# Design review: an antibody Fv against a plasmid-encoded fimbriae regulatory protein

A lone arginine stood out in this site, a positive charge on a strand among hydrophobic, polar and acidic residues. It belonged to the target, the plasmid-encoded fimbriae regulatory protein of Enterobacteriaceae.

Target sequence: MSESIVTKIISIVQERQNMDDGAPVKTRDIADAAGLSIYQVRLYLEQLHDVGVLEKVNAGKGVPGLWRLL

Starting Fv: VH: QVQLVQSGAEVKKPGASVKVSCKASGYTFTAFDIHWVRQAPGQGLEWMGYISPRYGITKYAQNFQDRVTMTRDTSISTAYMELSRLRSDDTAVYYCAREVVFWNPDITNDYWGQGTTVTVSS VL: DIVMSQSPSSLSASVGDRVTITCKSSQSFKFGEVVRYMVAWYQQKPGKSPKLLIYWASNRASGVPDRFSGSGSGTDFTLTISSLQPEDFATYYCQQRLRPVTFGQGTKLEIK

Here is the predicted structure of the unmutated complex.
Amino acid sequence: MSESIVTKIISIVQERQNMDDGAPVKTRDIADAAGLSIYQVRLYLEQLHDVGVLEKVNAGKGVPGLWRLL
Amino acid sequence: QVQLVQSGAEVKKPGASVKVSCKASGYTFTAFDIHWVRQAPGQGLEWMGYISPRYGITKYAQNFQDRVTMTRDTSISTAYMELSRLRSDDTAVYYCAREVVFWNPDITNDYWGQGTTVTVSS
Amino acid sequence: DIVMSQSPSSLSASVGDRVTITCKSSQSFKFGEVVRYMVAWYQQKPGKSPKLLIYWASNRASGVPDRFSGSGSGTDFTLTISSLQPEDFATYYCQQRLRPVTFGQGTKLEIK
Repeated sequence: MSESIVTKIISIVQERQNMDDGAPVKTRDIADAAGLSIYQVRLYLEQLHDVGVLEKVNAGKGVPGLWRLL
Repeated sequence: QVQLVQSGAEVKKPGASVKVSCKASGYTFTAFDIHWVRQAPGQGLEWMGYISPRYGITKYAQNFQDRVTMTRDTSISTAYMELSRLRSDDTAVYYCAREVVFWNPDITNDYWGQGTTVTVSS
Repeated sequence: DIVMSQSPSSLSASVGDRVTITCKSSQSFKFGEVVRYMVAWYQQKPGKSPKLLIYWASNRASGVPDRFSGSGSGTDFTLTISSLQPEDFATYYCQQRLRPVTFGQGTKLEIK
């Protein structure tokens, strides 16, 4: 995993959470901001989740997957 | 300004449950996790878990997983920690805390409740 | 789980001494660029709640005197008190923030 891409993804989540009073961030919004496909960004997000940097948030049935920094 | 106020001391018998409350004020309750940490007499700090109040998301330390439930009531900005099947080695001071967060660099301190002493004895 | 091994477990020192407490994590934090954001240091006096001293490995919490400093990277982290004051005799804990959160076992700093 590239450190520059990881740093970019973390910064995007951080900034969006800051702007939205800590609310978790949609996968689509992270992908758009990073200039990556949803499939590319999900691979990074899952790795960050596995090591405990991010938490996957499931806000309910039919709601898109959300991510937040721990 | 930020304040976490916990419920009072409890004395319980083995096998009972205890529920400790933590009332938050001075900030947007739903924006920040509440962590629960305990400390047995003469011992170090032990993390029990957290609740994220926006959606009620919880994560528990493995050794509490089957005995602890963390909840909240957002209408009164209050978090709760319930520990069941109490044993004598659950005697401790229980703290709630709000940590600094990575996503908001303007927050430069944490806040802890005053602690709730739970004594488990026959 | 990441174990935070703190040393020494106790320490006797005099007012004016320089003190260093170390904390080692049982494994490397995988993403080195975020390592410093994962570590904090706490002070606790008997009968009181813990008090944050250092967050993100090296940032002093508001109101903490500048004689307290934190440093470290990789697996090795230190808390330094440059000139001990009478109010600094307490127990000190390191913490790592990854889930599950873990604390070091503590270092009791006593007057010599």

All structures here were predicted, and every binding outcome was computed from them rather than measured. Binder residues carry H: or L: for the heavy or light chain, and target residues have no prefix. Numbering is sequential along each chain. Each round mutated the best design so far, called the template, and was compared with it.

## The light-chain loops and heavy-chain CDRs 2 and 3

Round 1 made L:M38R in CDR-L1, where the methionine had no consistent contact with the target. Under this mutation, the predicted interface became stronger, and the variant became the template. The arginine hydrogen-bonded to the backbone of G52 and L70 and lay against L70. H:Y50 also reached L70 as L:R99 left it, and L:V34 met I10. A long side chain with hydrogen-bond donors probably satisfied backbone carbonyls that methionine could not.

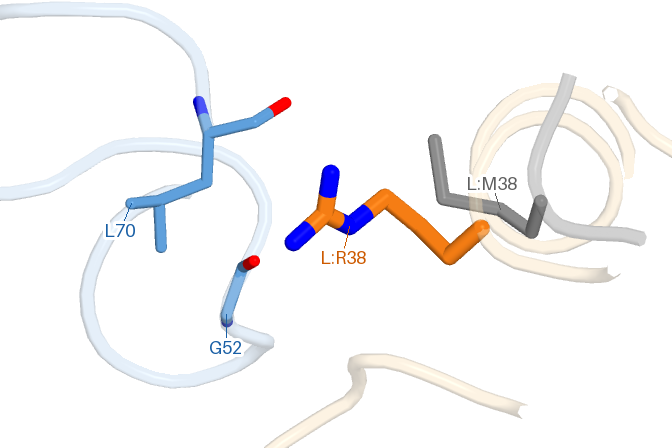
L:M38R beside G52 and L70, with the old side chain in gray, the new one in orange and target residues in blue. These views use one predicted model apiece and draw its polar contacts as dashes; the description keeps to bonds found in a majority of the models.

Round 2 tried H:I57L in CDR-H2, where the isoleucine rested against the target's V57. From what the model said, this likely had no effect on binding, and the template stayed. The leucine leaned on E55 instead, apparently trading one modest contact for another.

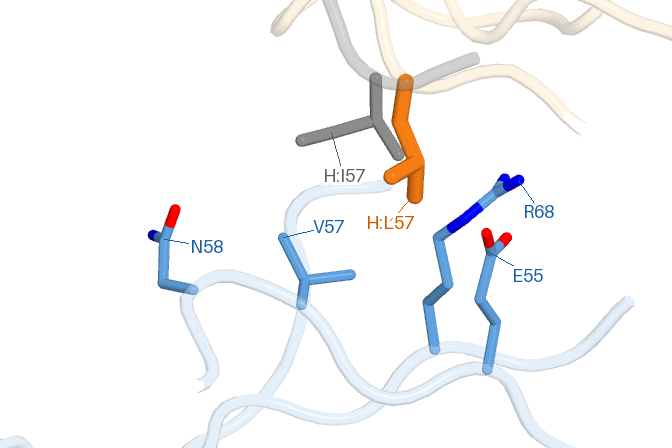
H:I57L with the target's E55, V57, N58 and R68.

Round 3 made H:W103Q in CDR-H3. The tryptophan lay across Q14, Q17, N18, D21 and G22, and its backbone hydrogen-bonded to N18. Introducing glutamine sharply lowered the predicted affinity, and the template was kept. The model could no longer place the binder with confidence, which suggested that a flexible amide could not replace the broad indole surface.

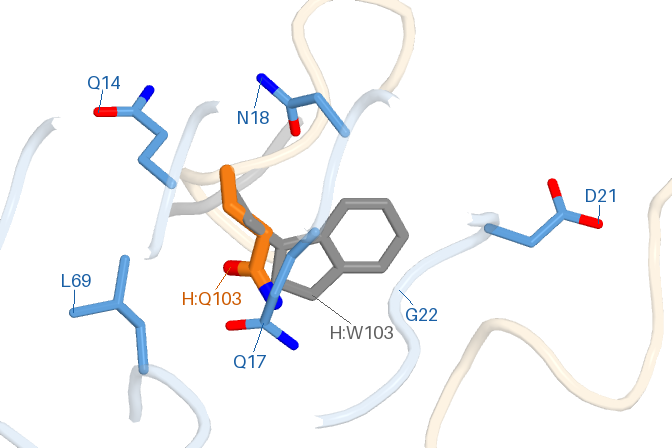
H:W103Q with Q14, Q17, N18, D21, G22 and L69.

Round 4 tested L:L98E in CDR-L3, where the leucine only grazed V51. Under this mutation, the modelled interface became neither stronger nor weaker, so the template stood. The glutamate brushed V51 and G52. Elsewhere, L:K30 met V51 and L:V35 met I10, while H:Y50 left L70 and L:V34 left V53. The position was probably exposed enough to tolerate a charge.

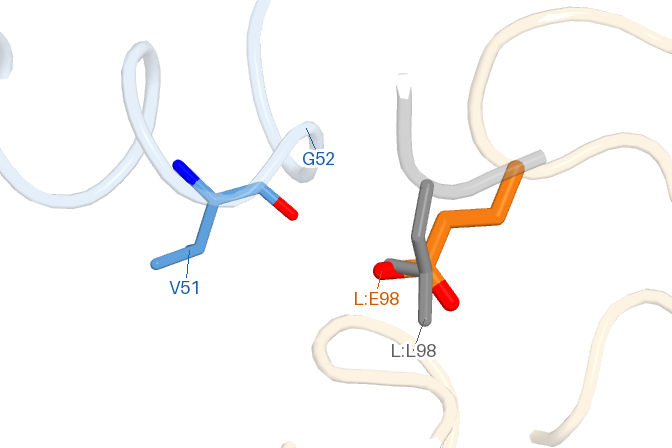
L:L98E beside V51 and G52.

Round 5 made H:R54T in CDR-H2, replacing an arginine that hydrogen-bonded to the backbone of D21 and rested on A23. According to the model, this likely diminished binding, and it was not kept. The threonine made no lasting contact, presumably being too short to reach that target loop.

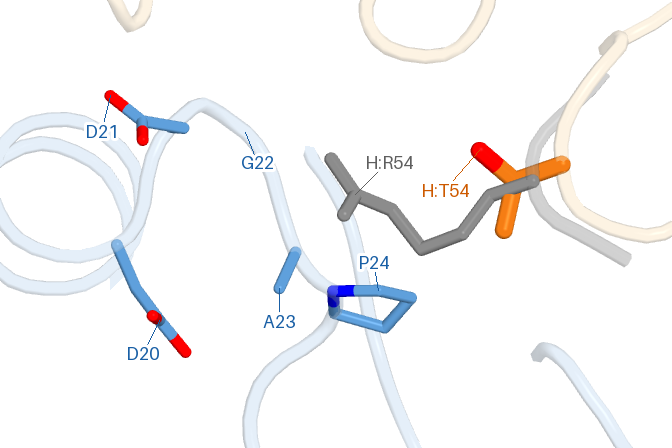
H:R54T beside the target loop from D20 to P24.

## The light chain around V51

Round 6 combined L:F31V, L:V34I, L:L98V and L:R99S. In the template, L:F31 touched V6, Q47 and V51, L:V34 touched I10 and V53, and L:L98 skimmed V51. L:R99 lay along D50, V51 and G52, hydrogen-bonding to the D50 backbone. Introducing the set lowered the predicted affinity, and the template was unchanged.

L:V31 retained only V51, L:I34 met V6 and I10, L:V98 met G52, and L:S99 had no stable partner. H:Y50 also lost L70, and H:Y55 lost V57. Losing the aromatic ring or the arginine's reach could account for the result, but no mutation was tested alone.

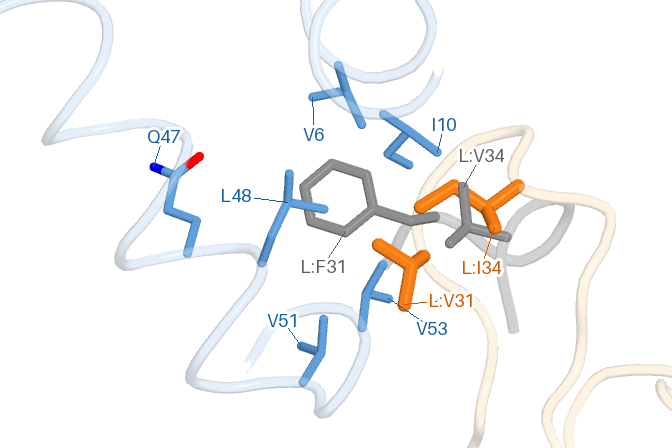
L:F31V and L:V34I with V6, I10, Q47, L48, V51 and V53.

Round 7 made L:K30P in CDR-L1, where the lysine had only a glancing contact with Q47. Under this mutation, the computed interface became stronger, and the proline joined L:M38R in the template. It settled against V51, while H:T28 gained D21 and L:L98 gained G52. Contacts lapsed between H:Y50 and L70, L:F31 and Q47, and L:V34 and V53. The compact, nonpolar ring probably suited V51 and may have steadied the loop.

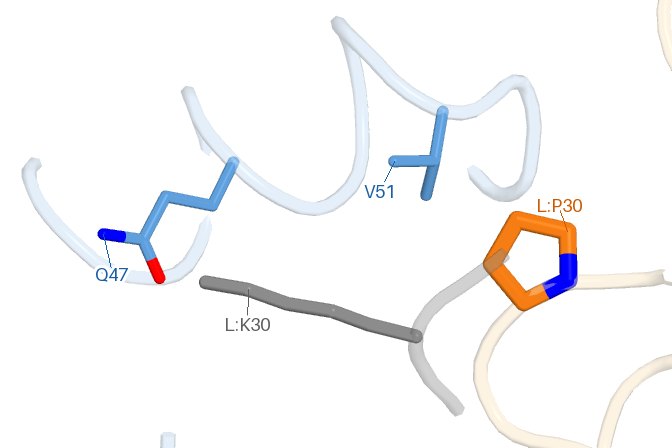
L:K30P beside Q47 and V51.

## CDR-H3 and the surrounding loops

Round 8 combined H:R54W, H:I57F, H:F102A and L:R38F. H:R54 had engaged the D21 backbone and A23, and H:I57 had touched V57. H:F102 had rested on Q14 and L69 with a backbone hydrogen bond to Q14, while L:R38 had bonded to the L70 backbone. From what the model said, the combination likely diminished binding greatly, and it was dropped.

H:W54 found no consistent partner, H:F57 moved to E55, and L:F38 met V53. H:A102 kept its backbone bond and the L69 contact but no longer rested on Q14. L:R99 reached L70 and came close to the like charge of R68. The loss of both arginines' hydrogen bonds was a plausible cause, although the effects could not be separated.

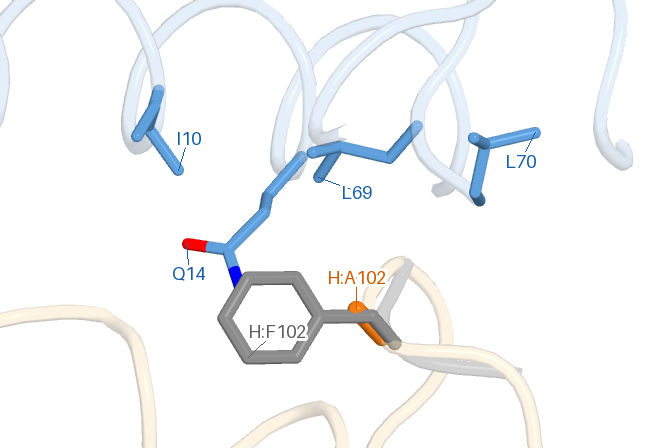
H:F102A with I10, Q14, L69 and L70.

Round 9 repeated H:W103Q, now on the template carrying L:K30P. The tryptophan still spanned Q14, Q17, N18, D21 and G22. Introducing glutamine again lowered the predicted affinity steeply, and the template stayed. No reliable binding arrangement emerged, so the light-chain proline evidently could not compensate.

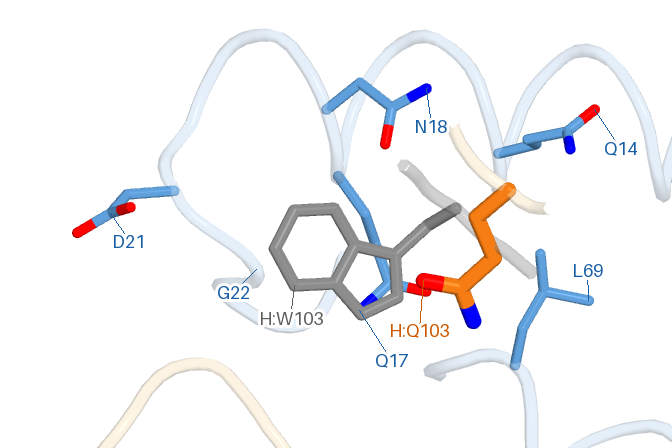
H:W103Q among Q14, Q17, N18, D21, G22 and L69.

Round 10 tried H:W103L, replacing the same ring, with its spread from Q14 to G22 and its backbone bond to N18. Under this mutation, the modelled interface became far weaker, and the variant was set aside. The leucine touched only Q14. H:F102 stopped resting on Q14, while L:V34 gained V6 and L:R99 bonded to the D50 backbone. Hydrophobicity alone seemed insufficient without the size and flatness of the indole.

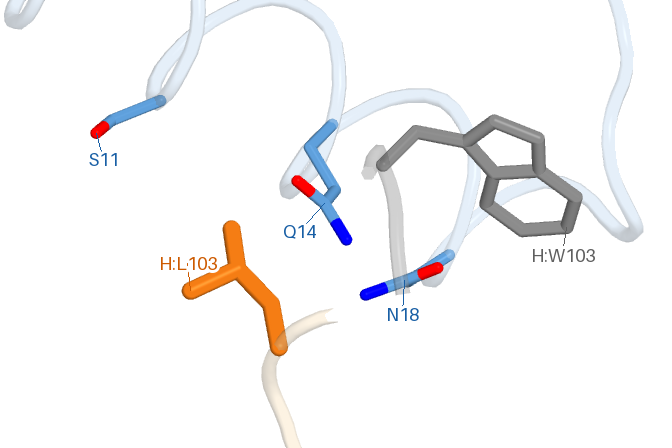
H:W103L with S11, Q14 and N18, the old binder superimposed on the new pose.

Round 11 made H:D33A in CDR-H1, where the aspartate formed a salt bridge with R68, the site's arginine. By the model's account, this likely diminished binding severely, and the aspartate was retained. The variant could not be positioned with confidence. Alanine offered no countercharge, so the salt bridge had probably helped to fix the binder's orientation.

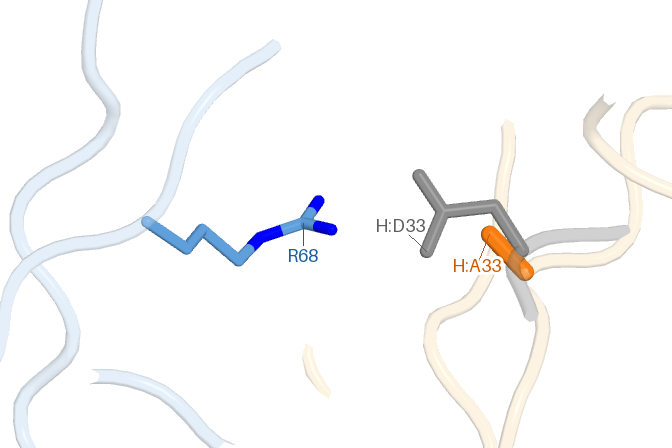
H:D33A beside R68, the variant superimposed on the earlier design's pose.

Round 12 tested H:W103T at the tryptophan covering Q14, Q17, N18, D21 and G22. Introducing threonine greatly lowered the expected affinity, leaving the template in place. The predicted complex was too uncertain to yield contacts. A small, branched side chain presumably left most of that surface uncovered.

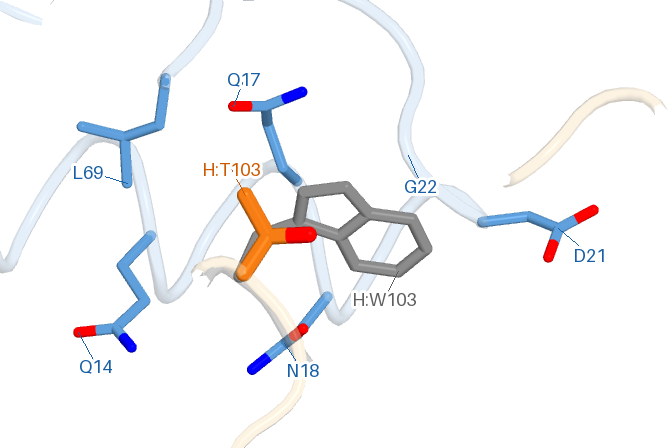
H:W103T with Q14, Q17, N18, D21, G22 and L69.

Round 13 made H:F102Y, at a phenylalanine that lay against Q14 and L69 and bonded to Q14 through its backbone. Under this mutation, the predicted interface was about as strong as before, and the template kept phenylalanine. The tyrosine held L69 but lost the Q14 interactions. The contacts did not explain why that loss cost so little.

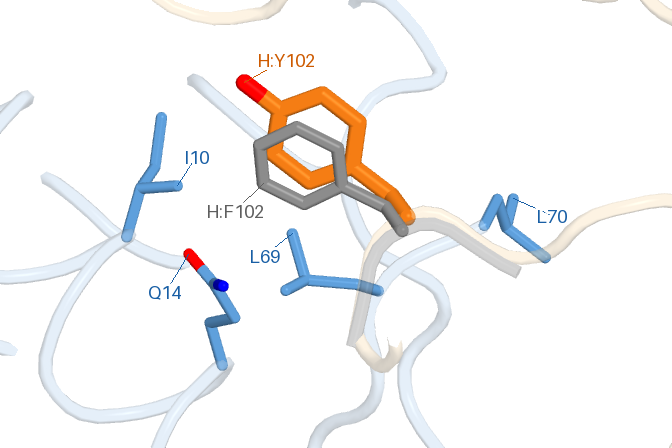
H:F102Y with I10, Q14, L69 and L70.

Round 14 tried H:W103M, again replacing the ring that stretched from the Q14 helix to the D21 loop. From what the model said, this likely diminished binding by a wide margin, and it was not adopted. The methionine kept only the Q14 contact and the backbone bond to N18, and H:F102 no longer rested on Q14 or L69. The backbone bond was apparently not enough, and the indole may also have braced its neighbor.

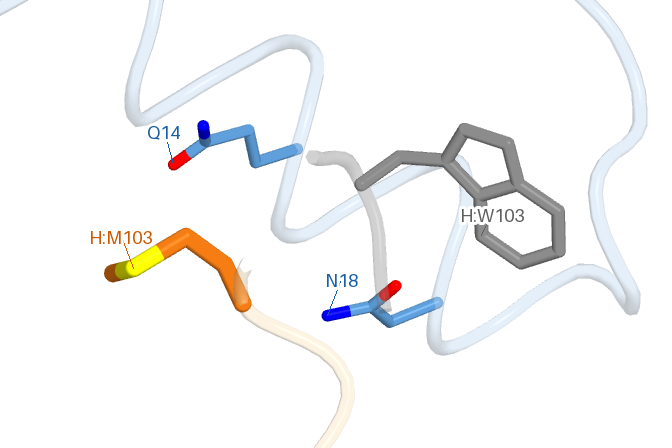
H:W103M with Q14 and N18, the old binder superimposed on the new pose.

Round 15 combined H:A31S, H:E99F, L:G32P and L:P100L. H:A31, in CDR-H1, touched D21, whereas the others, in CDR-H3, CDR-L1 and CDR-L3, had no persistent target contact. Introducing the set raised the predicted affinity, and all four mutations entered the template.

The serine stayed against D21 and added a hydrogen bond to its backbone, while the other new residues still made no lasting contact. H:V101 met L70, H:F102 formed a backbone-to-backbone hydrogen bond with L70, and L:R99 bonded to the D50 backbone. H:T28 lost D21, H:Y55 lost V57, and L:F31 lost V51. The new hydroxyl may have helped, as may reshaping of the loops, but no single mutation could be credited.

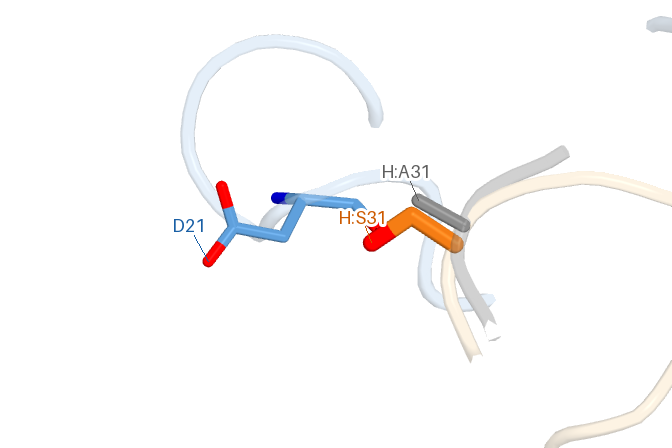
H:A31S beside D21.

## The whole interface

The best design carried H:A31S, H:E99F, L:K30P, L:G32P, L:M38R and L:P100L. It was predicted to bind far better than the starting Fv, and its interface was modelled with confidence.

Final Fv: VH: QVQLVQSGAEVKKPGASVKVSCKASGYTFTSFDIHWVRQAPGQGLEWMGYISPRYGITKYAQNFQDRVTMTRDTSISTAYMELSRLRSDDTAVYYCARFVVFWNPDITNDYWGQGTTVTVSS VL: DIVMSQSPSSLSASVGDRVTITCKSSQSFPFPEVVRYRVAWYQQKPGKSPKLLIYWASNRASGVPDRFSGSGSGTDFTLTISSLQPEDFATYYCQQRLRLVTFGQGTKLEIK

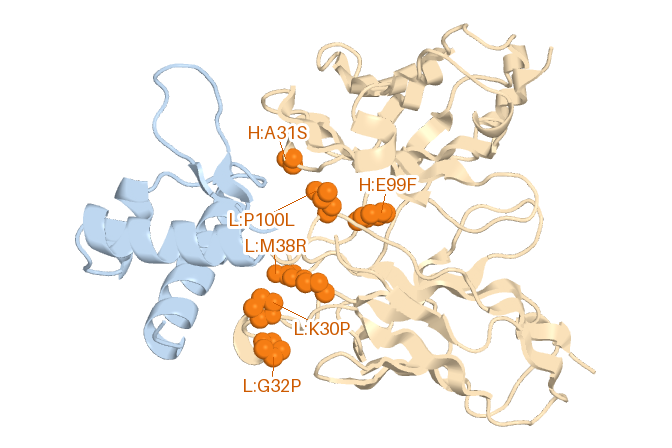
The final complex, with the target in pale blue, the binder in pale orange and side chains that differ from the start as orange spheres.

Above all, the predictions favored tryptophan at H:103, spread over Q14, Q17, N18, D21 and G22, and aspartate at H:33, opposite R68. They also favored hydrogen-bond donors able to reach the target's backbone, notably arginine at H:54 near D21. Serine at H:31 and arginine at L:99 fitted that pattern, though neither was tested alone. Arginine was preferred to methionine at L:38, although its direct contacts did not persist in the final model.

On the hydrophobic patch of V6, I10, L48, V51 and V53, the predictions favored proline at L:30, with the nonpolar L:F31, L:V34 and L:V35 alongside. There was room for leucine at H:57, tyrosine at H:102 and glutamate at L:98. The changes to avoid, by these predictions, were shortening H:R54, removing the charge of H:D33, and replacing H:W103 with a smaller, nonaromatic side chain, whether polar or hydrophobic.